# Editing a minibinder against a DUF2007 domain-containing protein

The target was a DUF2007 domain-containing protein from Bacillota.

Target sequence: MNYCENCYHLTNQERCPYCHSAALREVHDDDYCFLITQSAIWCEAIKETLEQHHIVYECIQEMGSGLSLKVGPYLENYHFYVPYHQYAQAQELMKRFEDSQ

Starting binder: SEIENIIRKLKKVLATLEKDPEKAIEMLEKVIEELKKMGVGPDYVRTFEKLIRKVKAGEDVAQNLRNIRSLLKWFISILEYDQ

Here is the predicted structure of the unmutated complex.
């Protein structure tokens, strides 16, 4: 399993299919891998879901593409990252979220 | 158990939501009070409350009713996963 050092996605390809970077290496258990992007509405519920299952995560707010933050949370995206050794469980929980949409 | 009872009540809210949204929200508010007393899902509760406020204020009603539906389905799924 390869880890993209540019966008933090996992892939079996030799080039990242998400950002097209060639900066790939073998993933390690403690590498923070991209899990999901969601709007501010879902952020607190996602955090609680991960925390209740003892999954460590980083949540990073995407500041818009140069526009001011004048419209509130519906224009903001949050990116979640989890350590590789917890990725499979985190992904199963997020699949339940996606299936609920 | 208390969790199984909560799951049943949430499923009734979900079943009511499309045909009678006002009734479903009243039912959901009662379940939210039970969840608060139990200390279960505090961030889910806060998200429900934000969505209910938006619906009651007439803000994006159709979309926020869909958001309530999605959160109900997800929370039920997580509670069942934990059983």
């Amino acid at each position: 399993m390869n880890y993209c050092e540019n966008c933090y996605h996992l892939t079996n390809q030799e080039r990242c299919p998400y950002c097209h970077s060639a900066a790939l290496r073998e993933v390690h258990d403690d590498d923070y891998c991209f899990l999901i992007t969601q709007s501010a509405i879902w952020c607190e519920a996602i955090k609680e879901t991960l925390e209740q299952h003892h999954i460590v995560y980083e949540c990073i707010q995407e500041m818009g593409s140069g526009l001011s933050l004048k419209v509130g949370p519906y224009l903001e995206n949050y990116h979640f990252y989890v350590p590789y050794h917890q990725y499979a469980q985190a992904q199963e929980l997020m699949k339940r979220f996606e299936d609920s949409q | 158990s208390e969790i199984e009872n909560i799951i049943r009540k949430l499923k009734k809210v979900l079943a009511t939501l499309e045909k009678d949204p006002e009734k479903a929200i009243e039912m959901l508010e009662k379940v939210i009070e039970e969840l608060k007393k139990m200390g279960v899902g505090p961030d889910y509760v806060r998200t429900f409350e934000k969505l209910i406020r938006k619906v009651k204020a007439g803000e994006d009603v159709a979309q926020n009713l869909r958001n309530i539906r999605s959160l109900l389905k997800w929370f039920i799924s997580i509670l069942e996963y934990d059983q």

Every structure and binding effect here was computed, not measured.

## Lysine 50 to asparagine, asparagine 67 to glutamine

We began with two binder residues: Lys50, salt-bridged to target Glu44, and Asn67, resting against target Trp42. Together, the edits gave a predicted loss. The bridge vanished and Gln67 only grazed Trp42, so either could have been responsible.

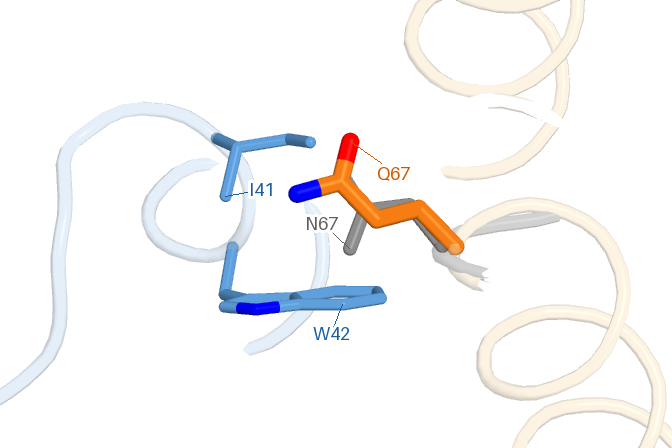
Asparagine 67 to glutamine near target Ile41 and Trp42, with the old side chain gray, the new one orange and target residues blue. Here and below, any dashes link polar atoms that lie close in one sampled model; a bond that most other predictions lack is treated as absent in the text.

## Leucine 51 to tryptophan

Leu51, in the binder's third helix, just brushed target Ile41. Tryptophan came out behind in the prediction. It reached target Ile41 and Trp42, and binder Gln63 and Asn67 met target Tyr74. But the Lys50 bridge, Asn67's contact with Trp42 and binder Gly41's hydrogen bond to target Glu48 disappeared, perhaps displaced by the bulky ring.

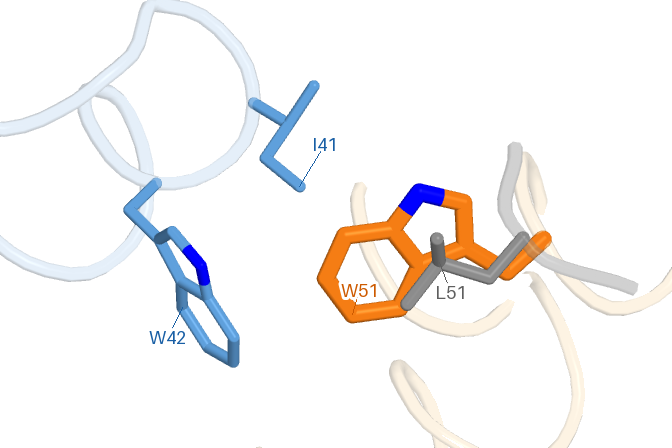
Leucine 51 to tryptophan, beside target Ile41 and Trp42.

## Glutamate 4 to leucine

Glu4, in the binder's first helix, had no lasting contact with the target. The edit was predicted to be neutral and was not kept. Leucine lay equally clear of the interface.

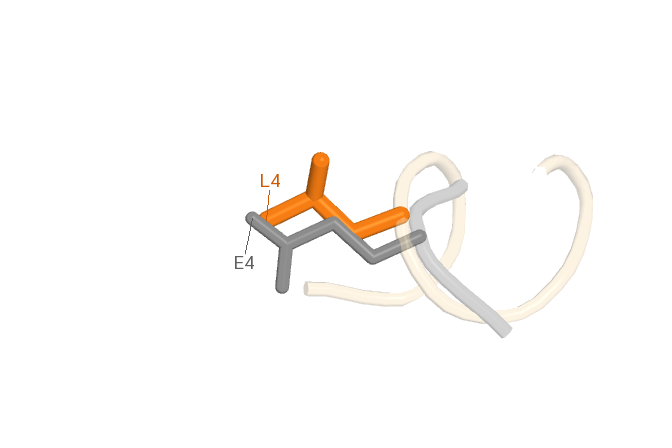
Glutamate 4 to leucine, with no target residue close enough to draw.

## Serine 77 to asparagine

Ser77, in the binder's fourth helix, hydrogen-bonded to target Arg96. This step brought a large predicted loss. No reliable binding arrangement emerged; possibly the larger amide could not fit where the hydroxyl had.

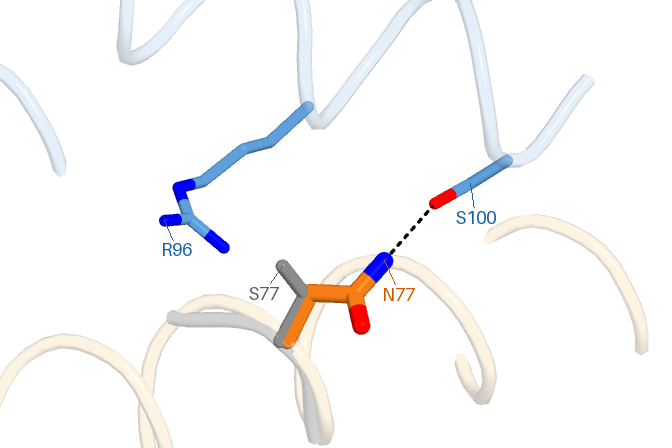
Serine 77 to asparagine, with target Arg96 and Ser100.

## Tyrosine 44 to phenylalanine, leucine 51 to methionine

Binder Tyr44 lay against target Ala45 and Glu48, hydrogen-bonding to Thr49 and, through its backbone, to Glu48. Binder Leu51 skimmed target Ile41.

The pair far outperformed the starting design in silico and became the incumbent, our running best. Phe44 kept everything but the Thr49 bond, and Met51 settled against target Ile41 and Trp42, although binder Gly41 lost its bond to Glu48. Flexible methionine may have fitted better than tryptophan, but neither edit could take sole credit.

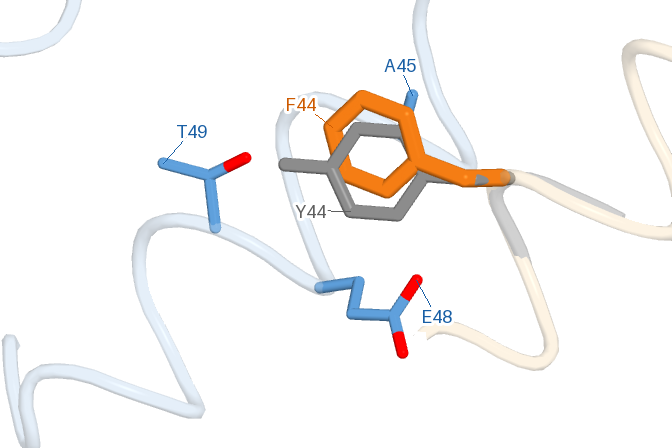
Tyrosine 44 to phenylalanine, among target Ala45, Glu48 and Thr49.

## Aspartate 82 to asparagine

Near the binder's C-terminus, Asp82 hydrogen-bonded to target His53. With asparagine, predicted binding was weaker. The binder docked differently and Asn82 had no stable partner, suggesting that the carboxylate had helped anchor this end.

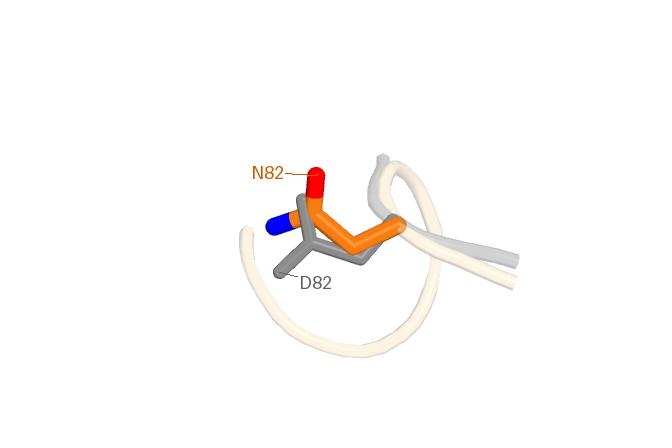
Aspartate 82 to asparagine, with the old binder overlaid on the new pose and no target residue near enough to draw.

## Tyrosine 81 to leucine

Binder Tyr81 stretched across target His53, Leu93 and Arg96. The prediction hardly moved, and the incumbent stayed. Leucine retained only Arg96, so the ring's other contacts apparently added little.

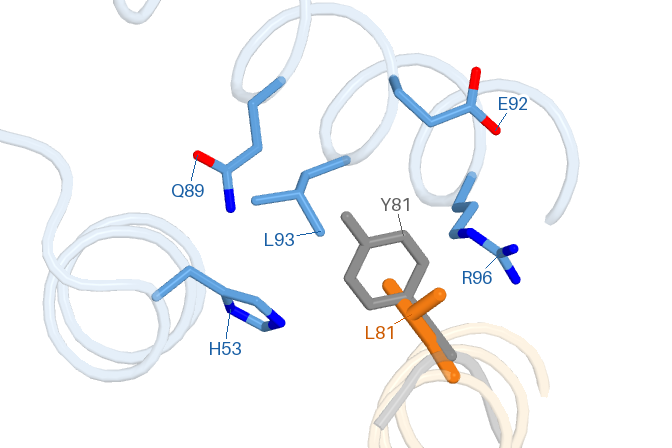
Tyrosine 81 to leucine, with target His53, Leu93 and Arg96.

## Phenylalanine 44 to alanine

Binder Phe44 covered target Ala45 and Glu48, its backbone bonded to the latter. Alanine came out far behind in the prediction. The backbone bond survived, but the packing went, as did binder Asn67's contact with target Trp42. The ring probably buried surface that a methyl group could not.

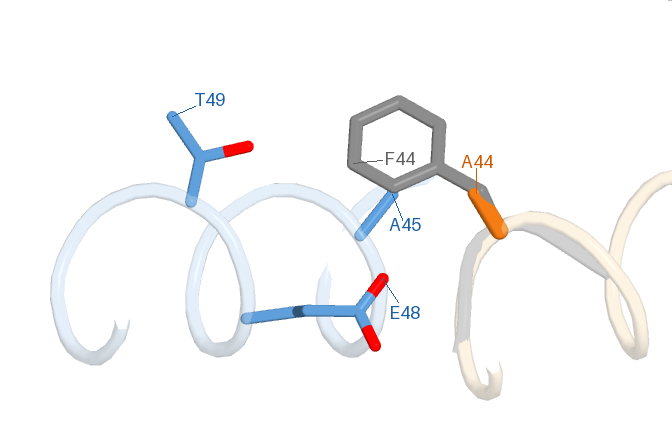
Phenylalanine 44 to alanine, facing target Ala45, Glu48 and Thr49.

## Aspartate 82 to threonine

This step returned to binder Asp82 and its bond with target His53. Threonine underperformed in silico. The binder again shifted, leaving residue 82 without a steady contact, plausibly for want of the charged group.

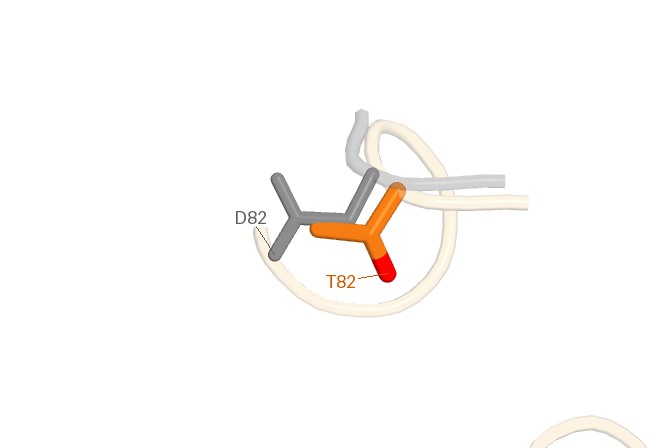
Aspartate 82 to threonine, with the old binder superimposed on the new pose and no target residue within drawing range.

## Methionine 51 to glutamine

Binder Met51 nestled against target Ile41 and Trp42. Glutamine was predicted to be deleterious. Though similar in length, it only grazed Ile41; a polar amide presumably suited this greasy patch poorly.

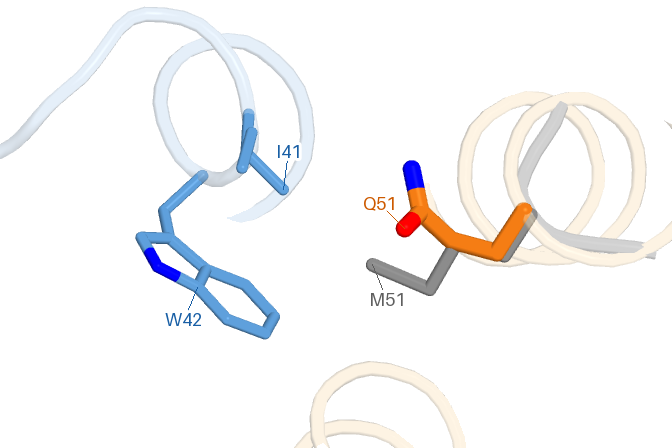
Methionine 51 to glutamine, next to target Ile41 and Trp42.

## Leucine 71 to phenylalanine

Leu71, in the binder's fourth helix, also leaned on target Trp42. Predicted binding was much weaker with phenylalanine. The complex could not be modelled with confidence, perhaps because the rigid ring crowded a snug site.

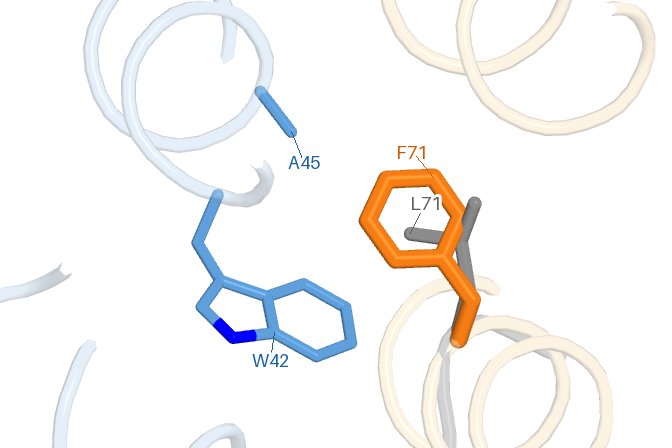
Leucine 71 to phenylalanine, with target Trp42 and Ala45.

## Serine 70 to tyrosine, leucine 71 to phenylalanine

Binder Ser70 hydrogen-bonded to the backbone of target Ser100, while its neighbor Leu71 met target Trp42. The result was a large predicted loss, again without a dependable structure. Since Phe71 alone had done likewise, we learned little about Tyr70.

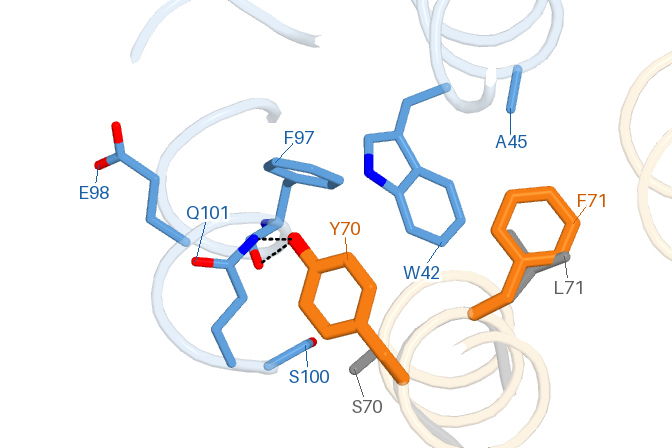
Serine 70 to tyrosine and leucine 71 to phenylalanine, with target Trp42, Ala45, Phe97 and Ser100.

## Asparagine 64 to histidine, aspartate 82 to serine

Binder Asn64 lightly touched target Tyr74, and binder Asp82 held target His53. The pair fell far behind the incumbent in the prediction. In a rearranged complex, His64 had no regular partner and Ser82 merely brushed target Leu67. This fitted the earlier aspartate replacements, though His64 may have contributed.

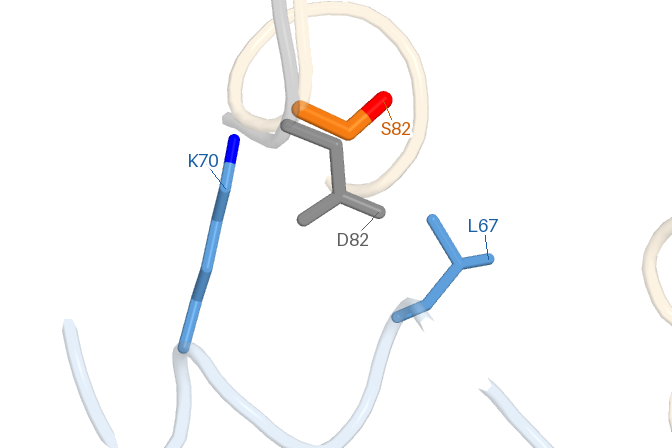
Aspartate 82 to serine near target Leu67 and Lys70, with the old binder overlaid on the new pose.

## Aspartate 43 to glycine

Asp43, early in the binder's third helix, pressed against target Glu44 and Glu48, both negative like itself, and its backbone bonded to Glu48. Glycine gave a predicted gain and joined the incumbent. The backbone bond remained, and removing the side chain likely relieved charge repulsion.

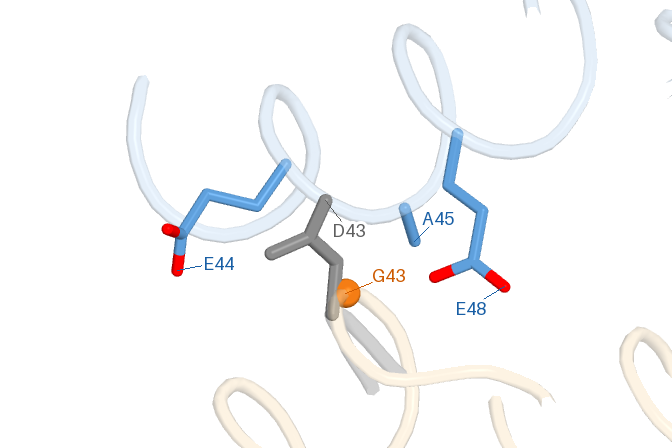
Aspartate 43 to glycine, opposite target Glu44, Ala45 and Glu48.

## Aspartate 82 to asparagine, alongside Gly43

In the new incumbent, Asp82 still bonded to target His53. Asparagine once more underperformed in silico. This time the hydrogen bond persisted, which suggested that the negative charge mattered beyond the bond itself.

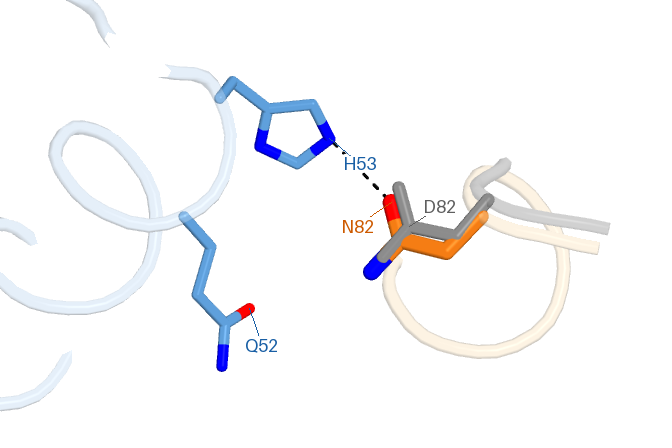
Aspartate 82 to asparagine, by target Gln52 and His53.

## Asparagine 67 to valine

Binder Asn67 sat against target Trp42. Valine was predicted to be strongly deleterious. It still touched Trp42, which gained binder Ser70 and Trp74 as neighbors but lost Met51. That reshuffle did not readily explain so large a drop.

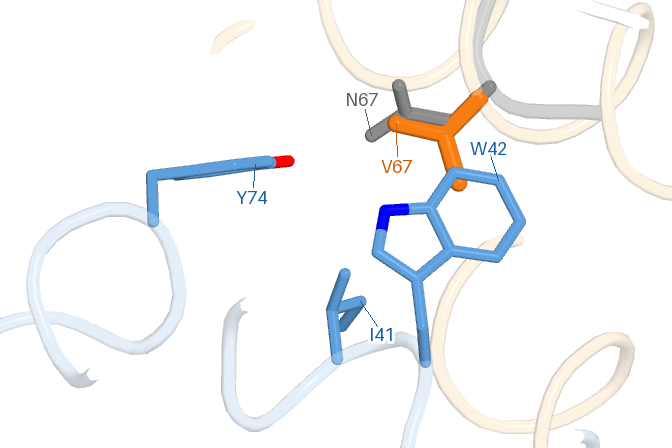
Asparagine 67 to valine, with target Ile41, Trp42 and Tyr74.

## Tryptophan 74 to phenylalanine

Binder Trp74 lay among target Ala45, Ile46, Thr49, Arg96 and Phe97, with a backbone hydrogen bond to Ser100. Phenylalanine came out ahead in the prediction and was kept. It gave up only Ile46, and the smaller ring may have sat more comfortably between the target's helices.

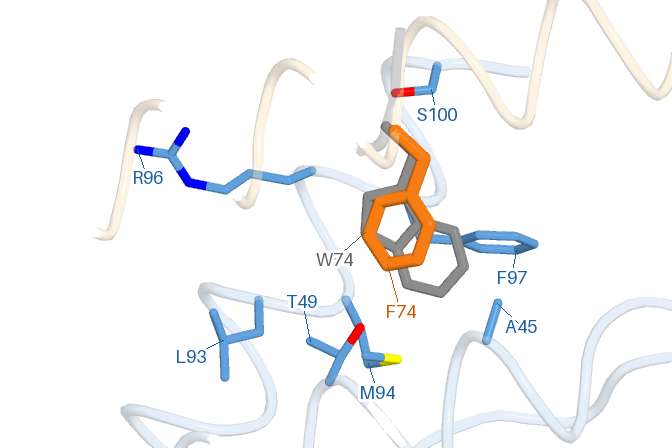
Tryptophan 74 to phenylalanine, amid target Ala45, Thr49, Arg96, Phe97 and Ser100.

## The resulting design

That step produced the best design, carrying Gly43, Phe44, Met51 and Phe74. Its interface was confidently modelled, and its predicted binding was much stronger than at the start.

Final binder: SEIENIIRKLKKVLATLEKDPEKAIEMLEKVIEELKKMGVGPGFVRTFEKMIRKVKAGEDVAQNLRNIRSLLKFFISILEYDQ

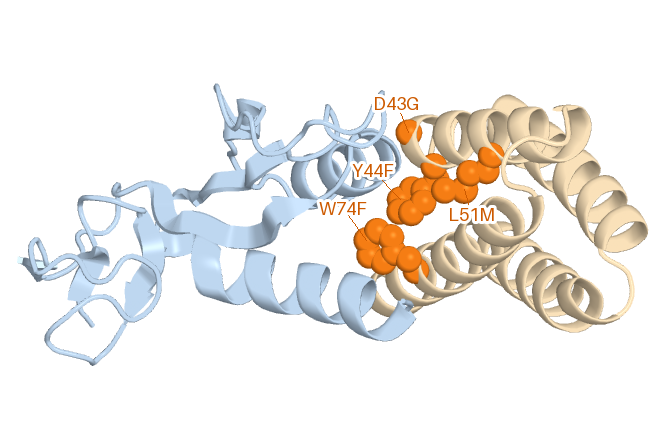
The whole final complex, with the target pale blue, the binder pale orange and side chains that differ from the start as orange spheres.

## What this target wants from a binder

The binder's third and fourth helices carried the interface, and the predictions favored nonpolar side chains of the right size. These were Phe44 over target Ala45 and Glu48, Phe74 against target Ala45, Thr49, Arg96 and Phe97, and Met51 and Leu71 on target Trp42. Binder position 81 accepted either tyrosine or leucine.

Around that core, they favored glycine over aspartate at binder position 43, opposite the target's glutamates. They also favored keeping binder Asn67 by target Trp42, the small Ser77 by target Arg96, and the charged Asp82 by target His53. Binder Lys50 complemented target Glu44, although it was never edited alone.

The changes to avoid, by these predictions, were extra bulk at binder positions 71 and 77, tryptophan or glutamine at 51, valine at 67, and loss of the ring at 44 or the charge at 82.